Minibinder edits against a DUF4440 domain-containing protein from Algoriphagus

The target is a DUF4440 domain-containing protein from Algoriphagus, or possibly one domain of it.

Target sequence: MKSFITNTQLPLFLGLLLLGFSCQTPKQEISTNLQETVSADSLIQVWNKAWNSKDSTAISDFFNEQSVVIFSTNYIMTGKDSIMFKWVKNNLPNVSNLQTFKISSGNGQNLAYYSGTYSLDIVKNDSLLGTDKGIFTTVWKLQNDQNWKIENMIFGEYQEEE

Starting binder sequence: MGGPGALNRLFIMYLLRQEIDRLRASGADPERLARLEALYEEHQEIIVRNYPELKTPAEVDRAVAELFGD

In silico complex, binder last:
Amino acid sequence: MKSFITNTQLPLFLGLLLLGFSCQTPKQEISTNLQETVSADSLIQVWNKAWNSKDSTAISDFFNEQSVVIFSTNYIMTGKDSIMFKWVKNNLPNVSNLQTFKISSGNGQNLAYYSGTYSLDIVKNDSLLGTDKGIFTTVWKLQNDQNWKIENMIFGEYQEEE
Amino acid sequence: MGGPGALNRLFIMYLLRQEIDRLRASGADPERLARLEALYEEHQEIIVRNYPELKTPAEVDRAVAELFGD
Repeated sequence: MKSFITNTQLPLFLGLLLLGFSCQTPKQEISTNLQETVSADSLIQVWNKAWNSKDSTAISDFFNEQSVVIFSTNYIMTGKDSIMFKWVKNNLPNVSNLQTFKISSGNGQNLAYYSGTYSLDIVKNDSLLGTDKGIFTTVWKLQNDQNWKIENMIFGEYQEEE
Repeated sequence: MGGPGALNRLFIMYLLRQEIDRLRASGADPERLARLEALYEEHQEIIVRNYPELKTPAEVDRAVAELFGD
């Protein structure tokens, strides 16, 4: 995955010299890369790695009090403590080989989104019980400390066509 | 073929089972109990229909207990 774009700052050297200004207004573009932006794609790869390495601390660092996880089956968890105690604690031991496949993603300056499908192995005591797949979307929000956290994560229904 | 992740559905079934068992033991709130039982059965049917490793209700119940029970 490649997450970074070319220099995002408006090159003002043209405005300083004003060369060529007589023919048209200098085009000033503010790049979407105003700072080293962590892409939605890379956030999901870190998420996958944390689950696959059973790193509950890394997973916890993606949540705060505003985070919401929604299962389409009418179950909603709000806040880091609820998400970690109910969902992650109970499910982290049972997930292996988590992979995600992008449908759509994008970054603004302080919000990002990633929607996709996932696959994983359901395991218990090193025994494979089956494979699982589904669809999800995430919205991420940049915090004041420059870390990205999950604003919401929603799991939905999807059937693949053969 | 697939639906919302089977693991998430099995986990929801575990949470439903805990609340169903609590309501049955107390005898409280029979309308809610009936609704939760219907939801549990709906999720169970979806697993049986769509998840190739779990073909019967009994297998689904066992998977829920093995994954999330002690």

Nothing here is measured by experiment, and all structures and effects on binding are computed predictions.

Round 1 puts phenylalanine in place of Leu7 and valine in place of Tyr51 in the starting binder. Leu7, in the first helix, rests against the target's Ile122 and Asp132 and hydrogen bonds to Asp132 through its backbone. Tyr51, in a loop, lies on the target's Gly130 and hydrogen bonds to the backbone of Thr131. The pair is far inferior by the score, and the starting design remains the running best. No reliable binding pose emerges. Phenylalanine may crowd its site and valine cannot supply tyrosine's hydrogen bond, but the two effects cannot be separated here.

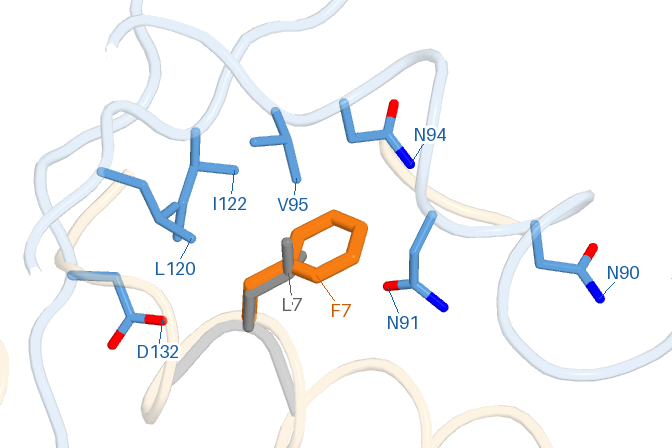
Phenylalanine (orange) in place of Leu7 (gray), overlaid on the earlier pose, with target residues including Leu120, Ile122 and Asp132 in blue. The close-ups each come from a single predicted structure, whose polar contacts are dashed; some don't hold up in repeat predictions, and the text doesn't count them.

Round 2 tries valine in place of Phe68, which sits in the binder's third helix and leans on the target's Asn90. The edit is predicted to be very harmful. The model cannot place the binder with confidence, perhaps because a short branched side chain cannot cover the surface that the flat ring does.

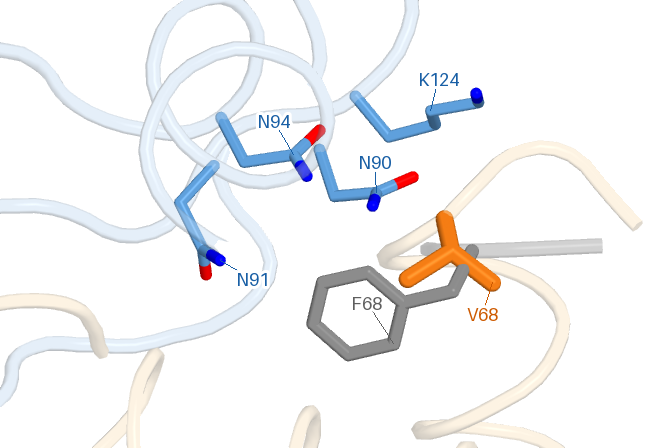
Valine in place of Phe68, overlaid on the earlier pose near the target's Asn90, Asn91 and Asn94.

In round 3 the edit is tryptophan in place of Phe11, a first-helix residue nestled among the target's Phe71, Lys86, Trp87, Asn90 and Asn91. By the score, the variant is inferior. Tryptophan gains a hydrogen bond to the backbone of Lys86 and keeps the contacts with Lys86, Asn90 and Asn91, but loses both aromatic partners. Elsewhere, the binder's Ala6 gains contact with Asp132, while its Leu67 loses a hydrogen bond to Asn94 and its Phe68 leaves Asn90. The larger ring probably fits poorly and unsettles the third helix.

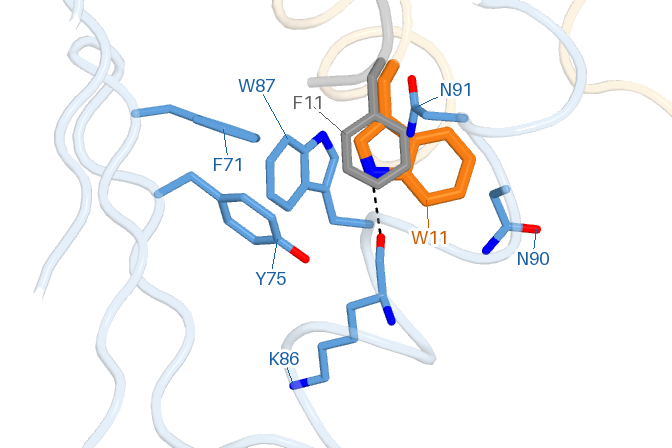
Tryptophan in place of Phe11, with the target's Phe71, Lys86, Trp87, Asn90 and Asn91.

Round 4 combines threonine in place of His43 with leucine in place of Phe68. His43, in the binder's second helix, touches the target's Thr73, and Phe68 touches Asn90. Together the edits are predicted to be strongly harmful. The position of the binder becomes uncertain. Losing the ring at 68 could be enough, as in round 2, so this says little about His43.

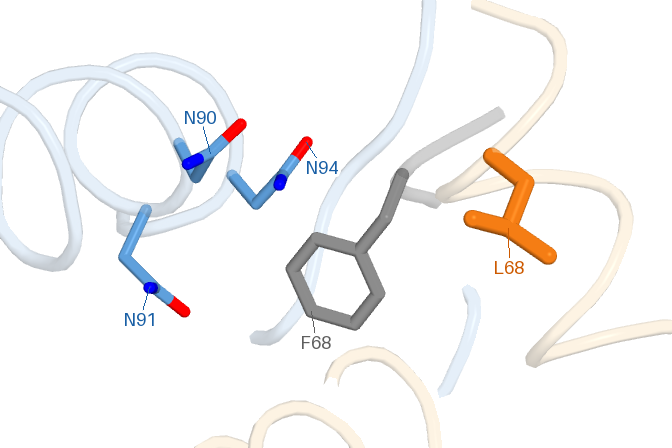
Leucine in place of Phe68, overlaid on the earlier pose beside the target's Asn90, Asn91 and Asn94.

Round 5 tests methionine in place of Leu7, the binder residue lying against the target's Ile122 and Asp132. The result is far inferior by the score, with no dependable pose. Methionine is just as much a nonpolar side chain of moderate size, which suggests that leucine's branched shape matters.

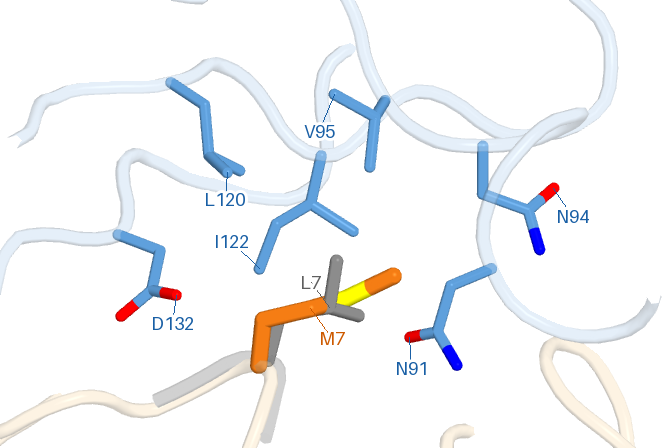
Methionine in place of Leu7, with the target's Val95, Leu120, Ile122 and Asp132.

Round 6 uses histidine in place of Tyr51, whose partners on the target are Gly130 and the backbone of Thr131. This is predicted to be very harmful, and the docking is uncertain. Histidine offers a ring and can form hydrogen bonds, but it is shorter and may not reach as tyrosine's hydroxyl does.

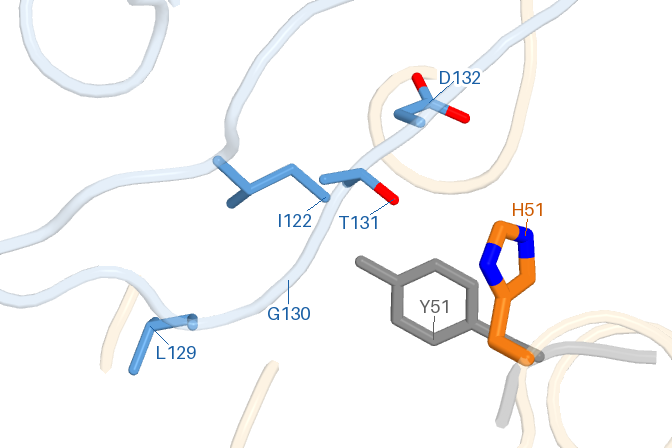
Histidine in place of Tyr51, overlaid on the earlier pose by the target's Gly130, Thr131 and Asp132.

Round 7 has valine in place of Leu7, again changing the side chain that meets the target's Ile122 and Asp132. The score rates it far inferior, and no trustworthy complex results. Valine is shorter and branches next to the backbone, so it probably leaves a gap. With larger, straighter and smaller replacements all faring badly, the site seems to need a close fit.

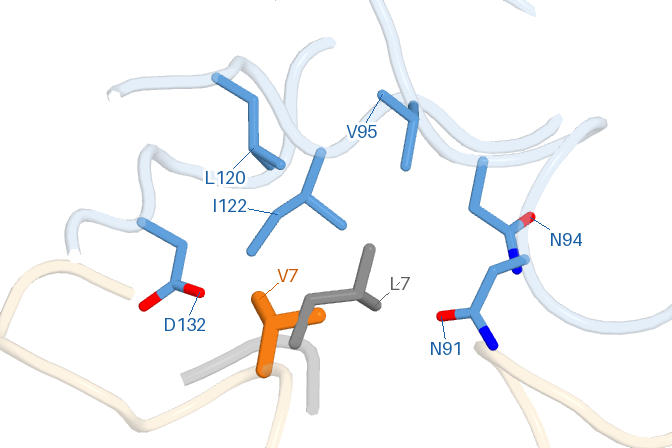
Valine in place of Leu7, with the target's Val95, Leu120, Ile122 and Asp132.

Round 8 introduces asparagine in place of Tyr51, over the target's Gly130 and Thr131. The edit is predicted to be severely harmful, and the binder has no settled pose. A polar group alone is apparently not enough without tyrosine's length and broad ring.

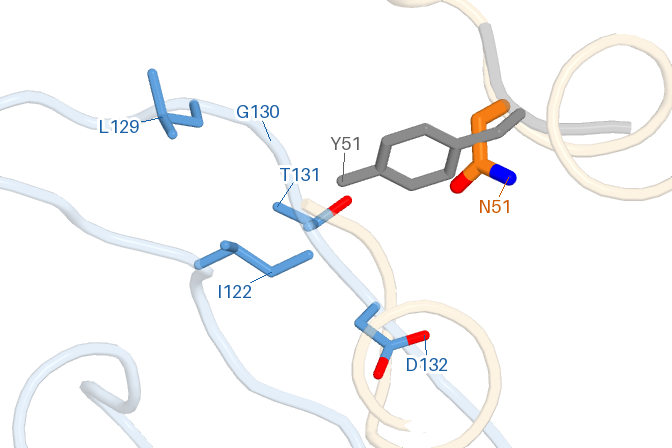
Asparagine in place of Tyr51, overlaid on the earlier pose by the target's Leu129, Gly130 and Thr131.

Round 9 puts histidine in place of Phe11, in the pocket formed by the target's Phe71, Lys86, Trp87, Asn90 and Asn91. The variant is inferior by the score. Its pose is too uncertain to read contacts from, but a smaller, more polar ring plausibly suits the two aromatic neighbors less well. Taken with round 3, this points to a pocket sized for phenylalanine.

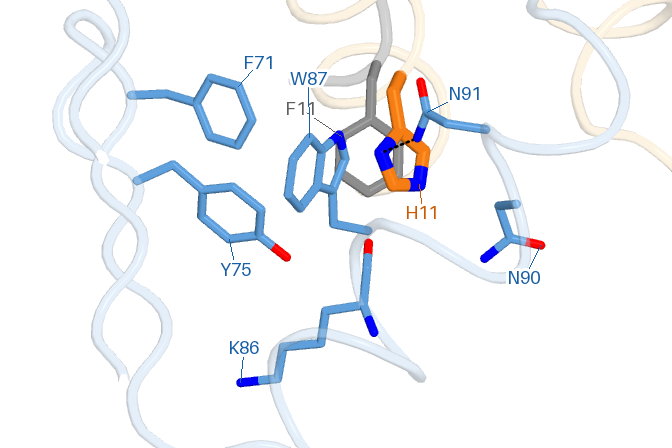
Histidine in place of Phe11, with the target's Phe71, Tyr75, Trp87 and Asn91.

Round 10 pairs serine in place of Tyr51 with lysine in place of Glu66. Tyr51 meets the target's Gly130 and Thr131, while Glu66, in the binder's third helix, only grazes the target's Lys124. The combination is predicted to be very harmful and yields no convincing pose. Serine removes the ring and lysine brings a positive charge near another, so either could be responsible.

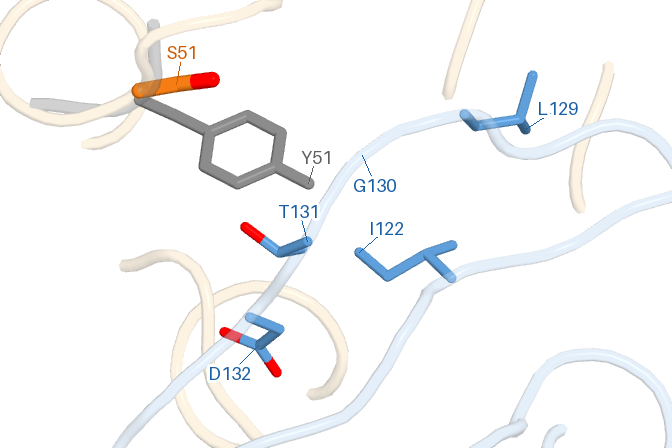
Serine in place of Tyr51, overlaid on the earlier pose near the target's Gly130, Thr131 and Asp132.

Round 11 tries asparagine in place of Glu66 alone, at the same light contact with the target's Lys124. By the score it is far inferior, with no reliable pose, and the starting design is still the running best. So faint a contact does not explain so large a loss. Both replacements at 66 remove a negative charge, which may matter for attraction to Lys124 or for the binder's own fold.

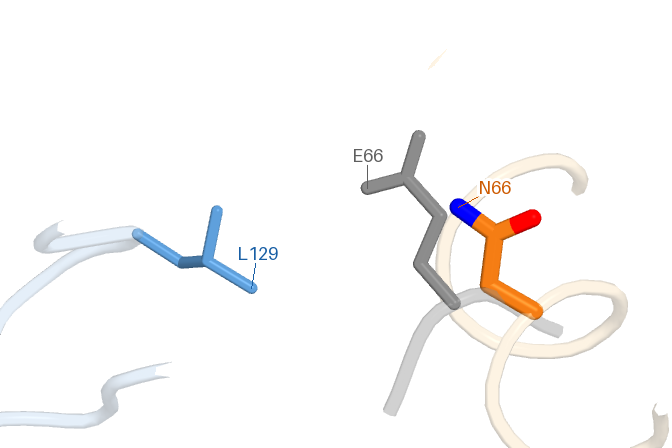
Asparagine in place of Glu66, overlaid on the earlier pose with the target's Leu129.

Round 12 makes two edits, tryptophan in place of Met1 and leucine in place of Ile12. Met1, at the tip of the binder's opening loop, just brushes the target's Glu162, and Ile12, in the first helix, sits on the target's Phe71 and Tyr75. The pair is superior by the score and becomes the running best. Trp1 lies against Glu157 and Gln159, and Leu12 keeps both aromatic partners. The binder's Gly3 gains hydrogen bonds to Ser72 and the backbone of Glu157, while its Pro4 moves from Glu157 to Thr73. The broad ring may anchor the loop and leucine may suit the helix better, but neither edit is tested alone.

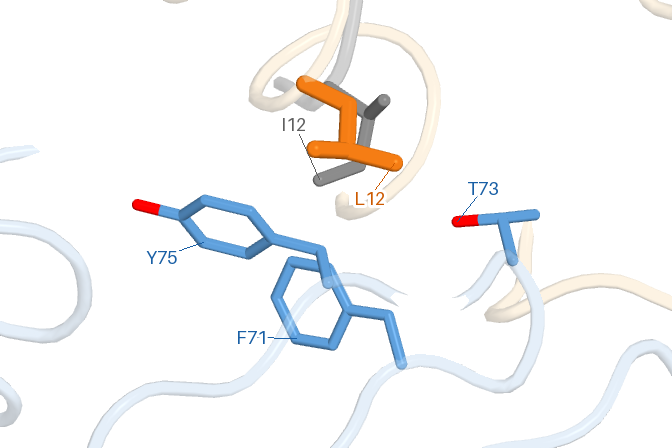
Leucine in place of Ile12, with the target's Phe71, Thr73 and Tyr75.

Round 13 takes that design and puts valine in place of Leu12, which contacts the target's Phe71 and Tyr75. The edit is predicted to be harmful and is not kept. Valine retains only Tyr75, and the pose shifts. The binder's Trp1 now meets Ile122 and Leu129, and the contacts that Gly3 and Pro4 gained in round 12 disappear. Valine seems too short to span both rings as leucine and isoleucine do.

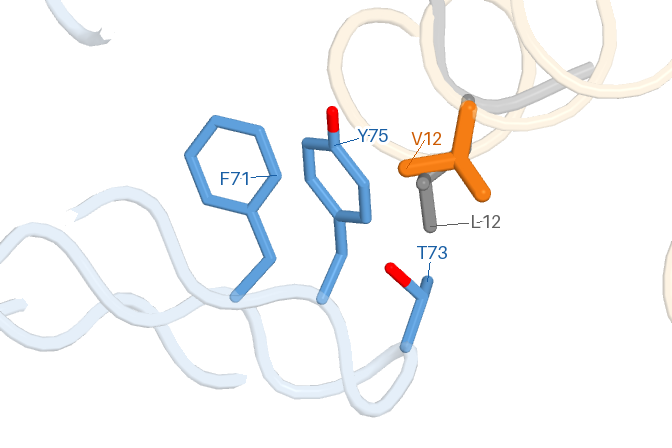
Valine in place of Leu12, with the target's Phe71, Thr73 and Tyr75.

Round 14 tests methionine in place of Pro4, a binder loop residue that in the running best touches the target's Phe71 and Thr73. This edit is predicted to be helpful and is carried forward. Met4 keeps both contacts, and its backbone hydrogen bonds to Tyr118 and the backbone of Gly156. The binder's Gly3 trades its bonds to Ser72 and Glu157 for one with the backbone of Ile135, and Ala6 loses its packing against Asp132. Proline is rigid and has no backbone NH, so replacing it likely lets the loop pair with the target's strands.

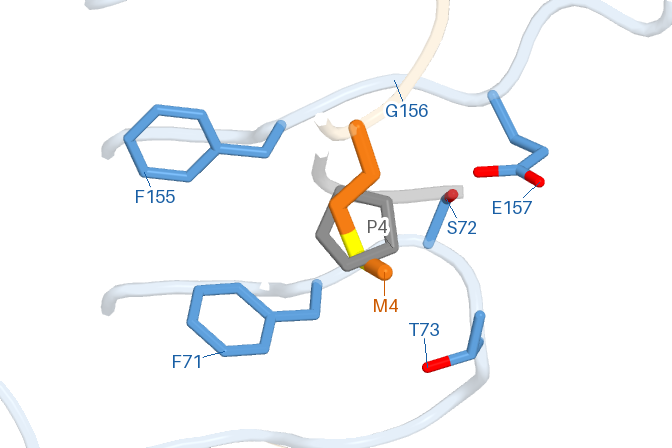
Methionine in place of Pro4, with the target's Phe71, Thr73, Gly156 and Glu157.

Round 15 uses serine in place of Phe68, the third-helix ring resting on the target's Asn90. The variant is far inferior by the score and is dropped. Serine hardly reaches Asn90, and new contacts from the binder's Leu7 to Asn91 and Leu120 do not compensate. As with valine and leucine here, the missing aromatic surface is the likely cause.

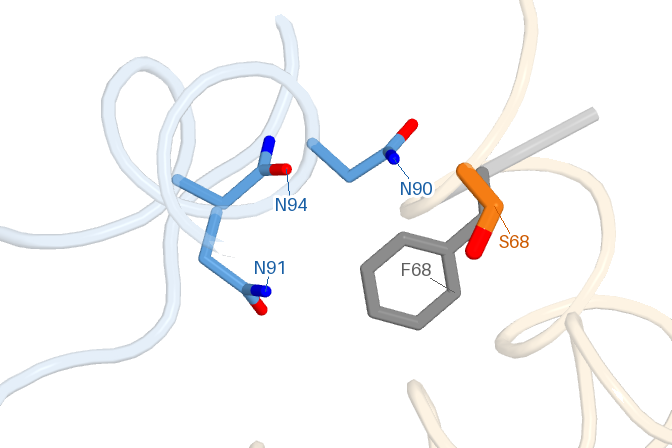
Serine in place of Phe68, with the target's Asn90, Asn91 and Asn94.

Round 16 puts asparagine in place of Gly5, a binder loop residue in only faint contact with the target's Tyr118, Asp132, Lys133 and Gly134. The score rates the variant superior, making it the running best. Asn5 hydrogen bonds to Ser72, Tyr118 and the backbone of Gly156, and its own backbone pairs with that of Lys133. The binder's Met4 also pairs with Lys133 but gives up Phe71 and Tyr118, and Gly3 loses its bond to Ile135. A small amide that both donates and accepts hydrogen bonds probably satisfies polar groups that glycine cannot reach.

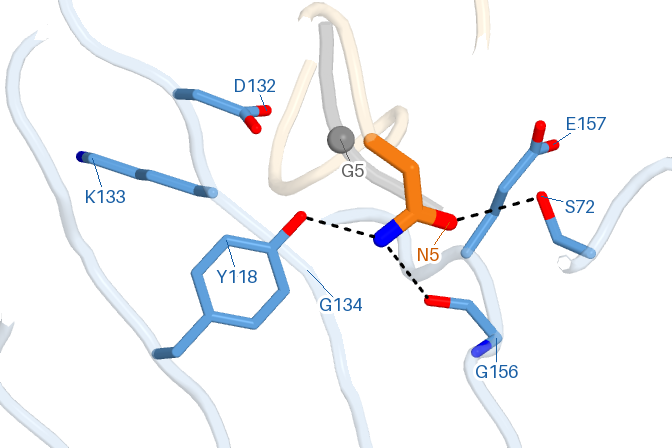
Asparagine in place of Gly5, with the target's Ser72, Tyr118, Lys133 and Gly156.

Round 17 tries isoleucine in place of Leu15, which lies on the target's Tyr75 from the binder's first helix. The edit is predicted to be harmless but of no clear benefit, so the running best is unchanged. Isoleucine keeps the Tyr75 contact, and the binder's Leu7 picks up Asn91. Either nonpolar shape appears able to cover this ring.

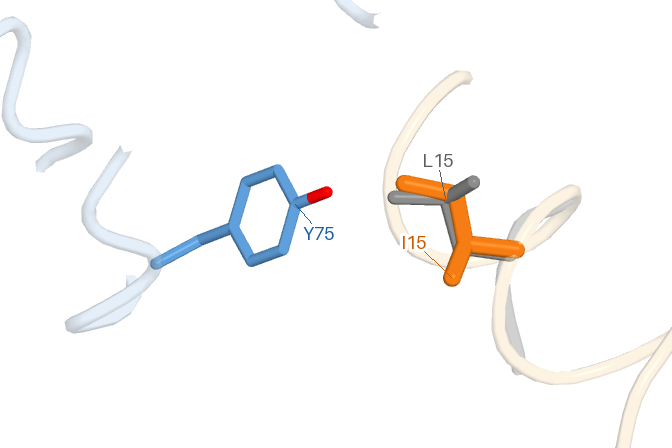
Isoleucine in place of Leu15, with the target's Tyr75.

The best design overall comes from round 16 and carries Trp1, Met4, Asn5 and Leu12. It is far superior to the start by the score, and its interface is predicted with confidence.

Final binder sequence: WGGMNALNRLFLMYLLRQEIDRLRASGADPERLARLEALYEEHQEIIVRNYPELKTPAEVDRAVAELFGD

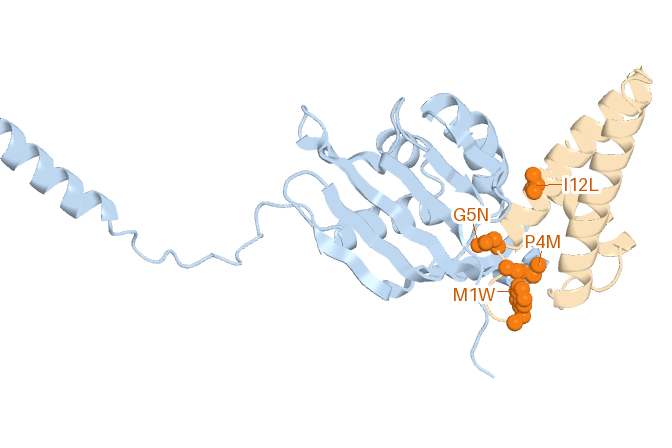
The whole final complex, with the target in pale blue, the binder in pale orange and the side chains that differ from the start as orange spheres.

Against this target, the predictions favor a closely fitted first helix. They prefer leucine at binder position 7 against the target's Ile122, phenylalanine at 11 between Phe71 and Trp87, and leucine over valine at 12 beside Tyr75, while position 15 accepts leucine or isoleucine. Farther along the binder, they favor tyrosine at 51 to reach the backbone of Thr131, glutamate at 66 near Lys124, and phenylalanine at 68 over Asn90. The binder's Arg9 salt bridge to Glu157 and its Leu67 contacts with Asn94, Ile122 and Leu129 persist in the final model but are untested.

The predicted gains all involve the binder's opening loop, with methionine instead of proline at 4, asparagine at 5 to bond with the target's Ser72, Tyr118 and Gly156, and possibly tryptophan at 1 against Gln159. The predictions argue against reshaping the side chains at 7 and 11, shortening the one at 12, replacing the rings at 51 and 68, or assuming that a light contact such as Glu66 is free to change.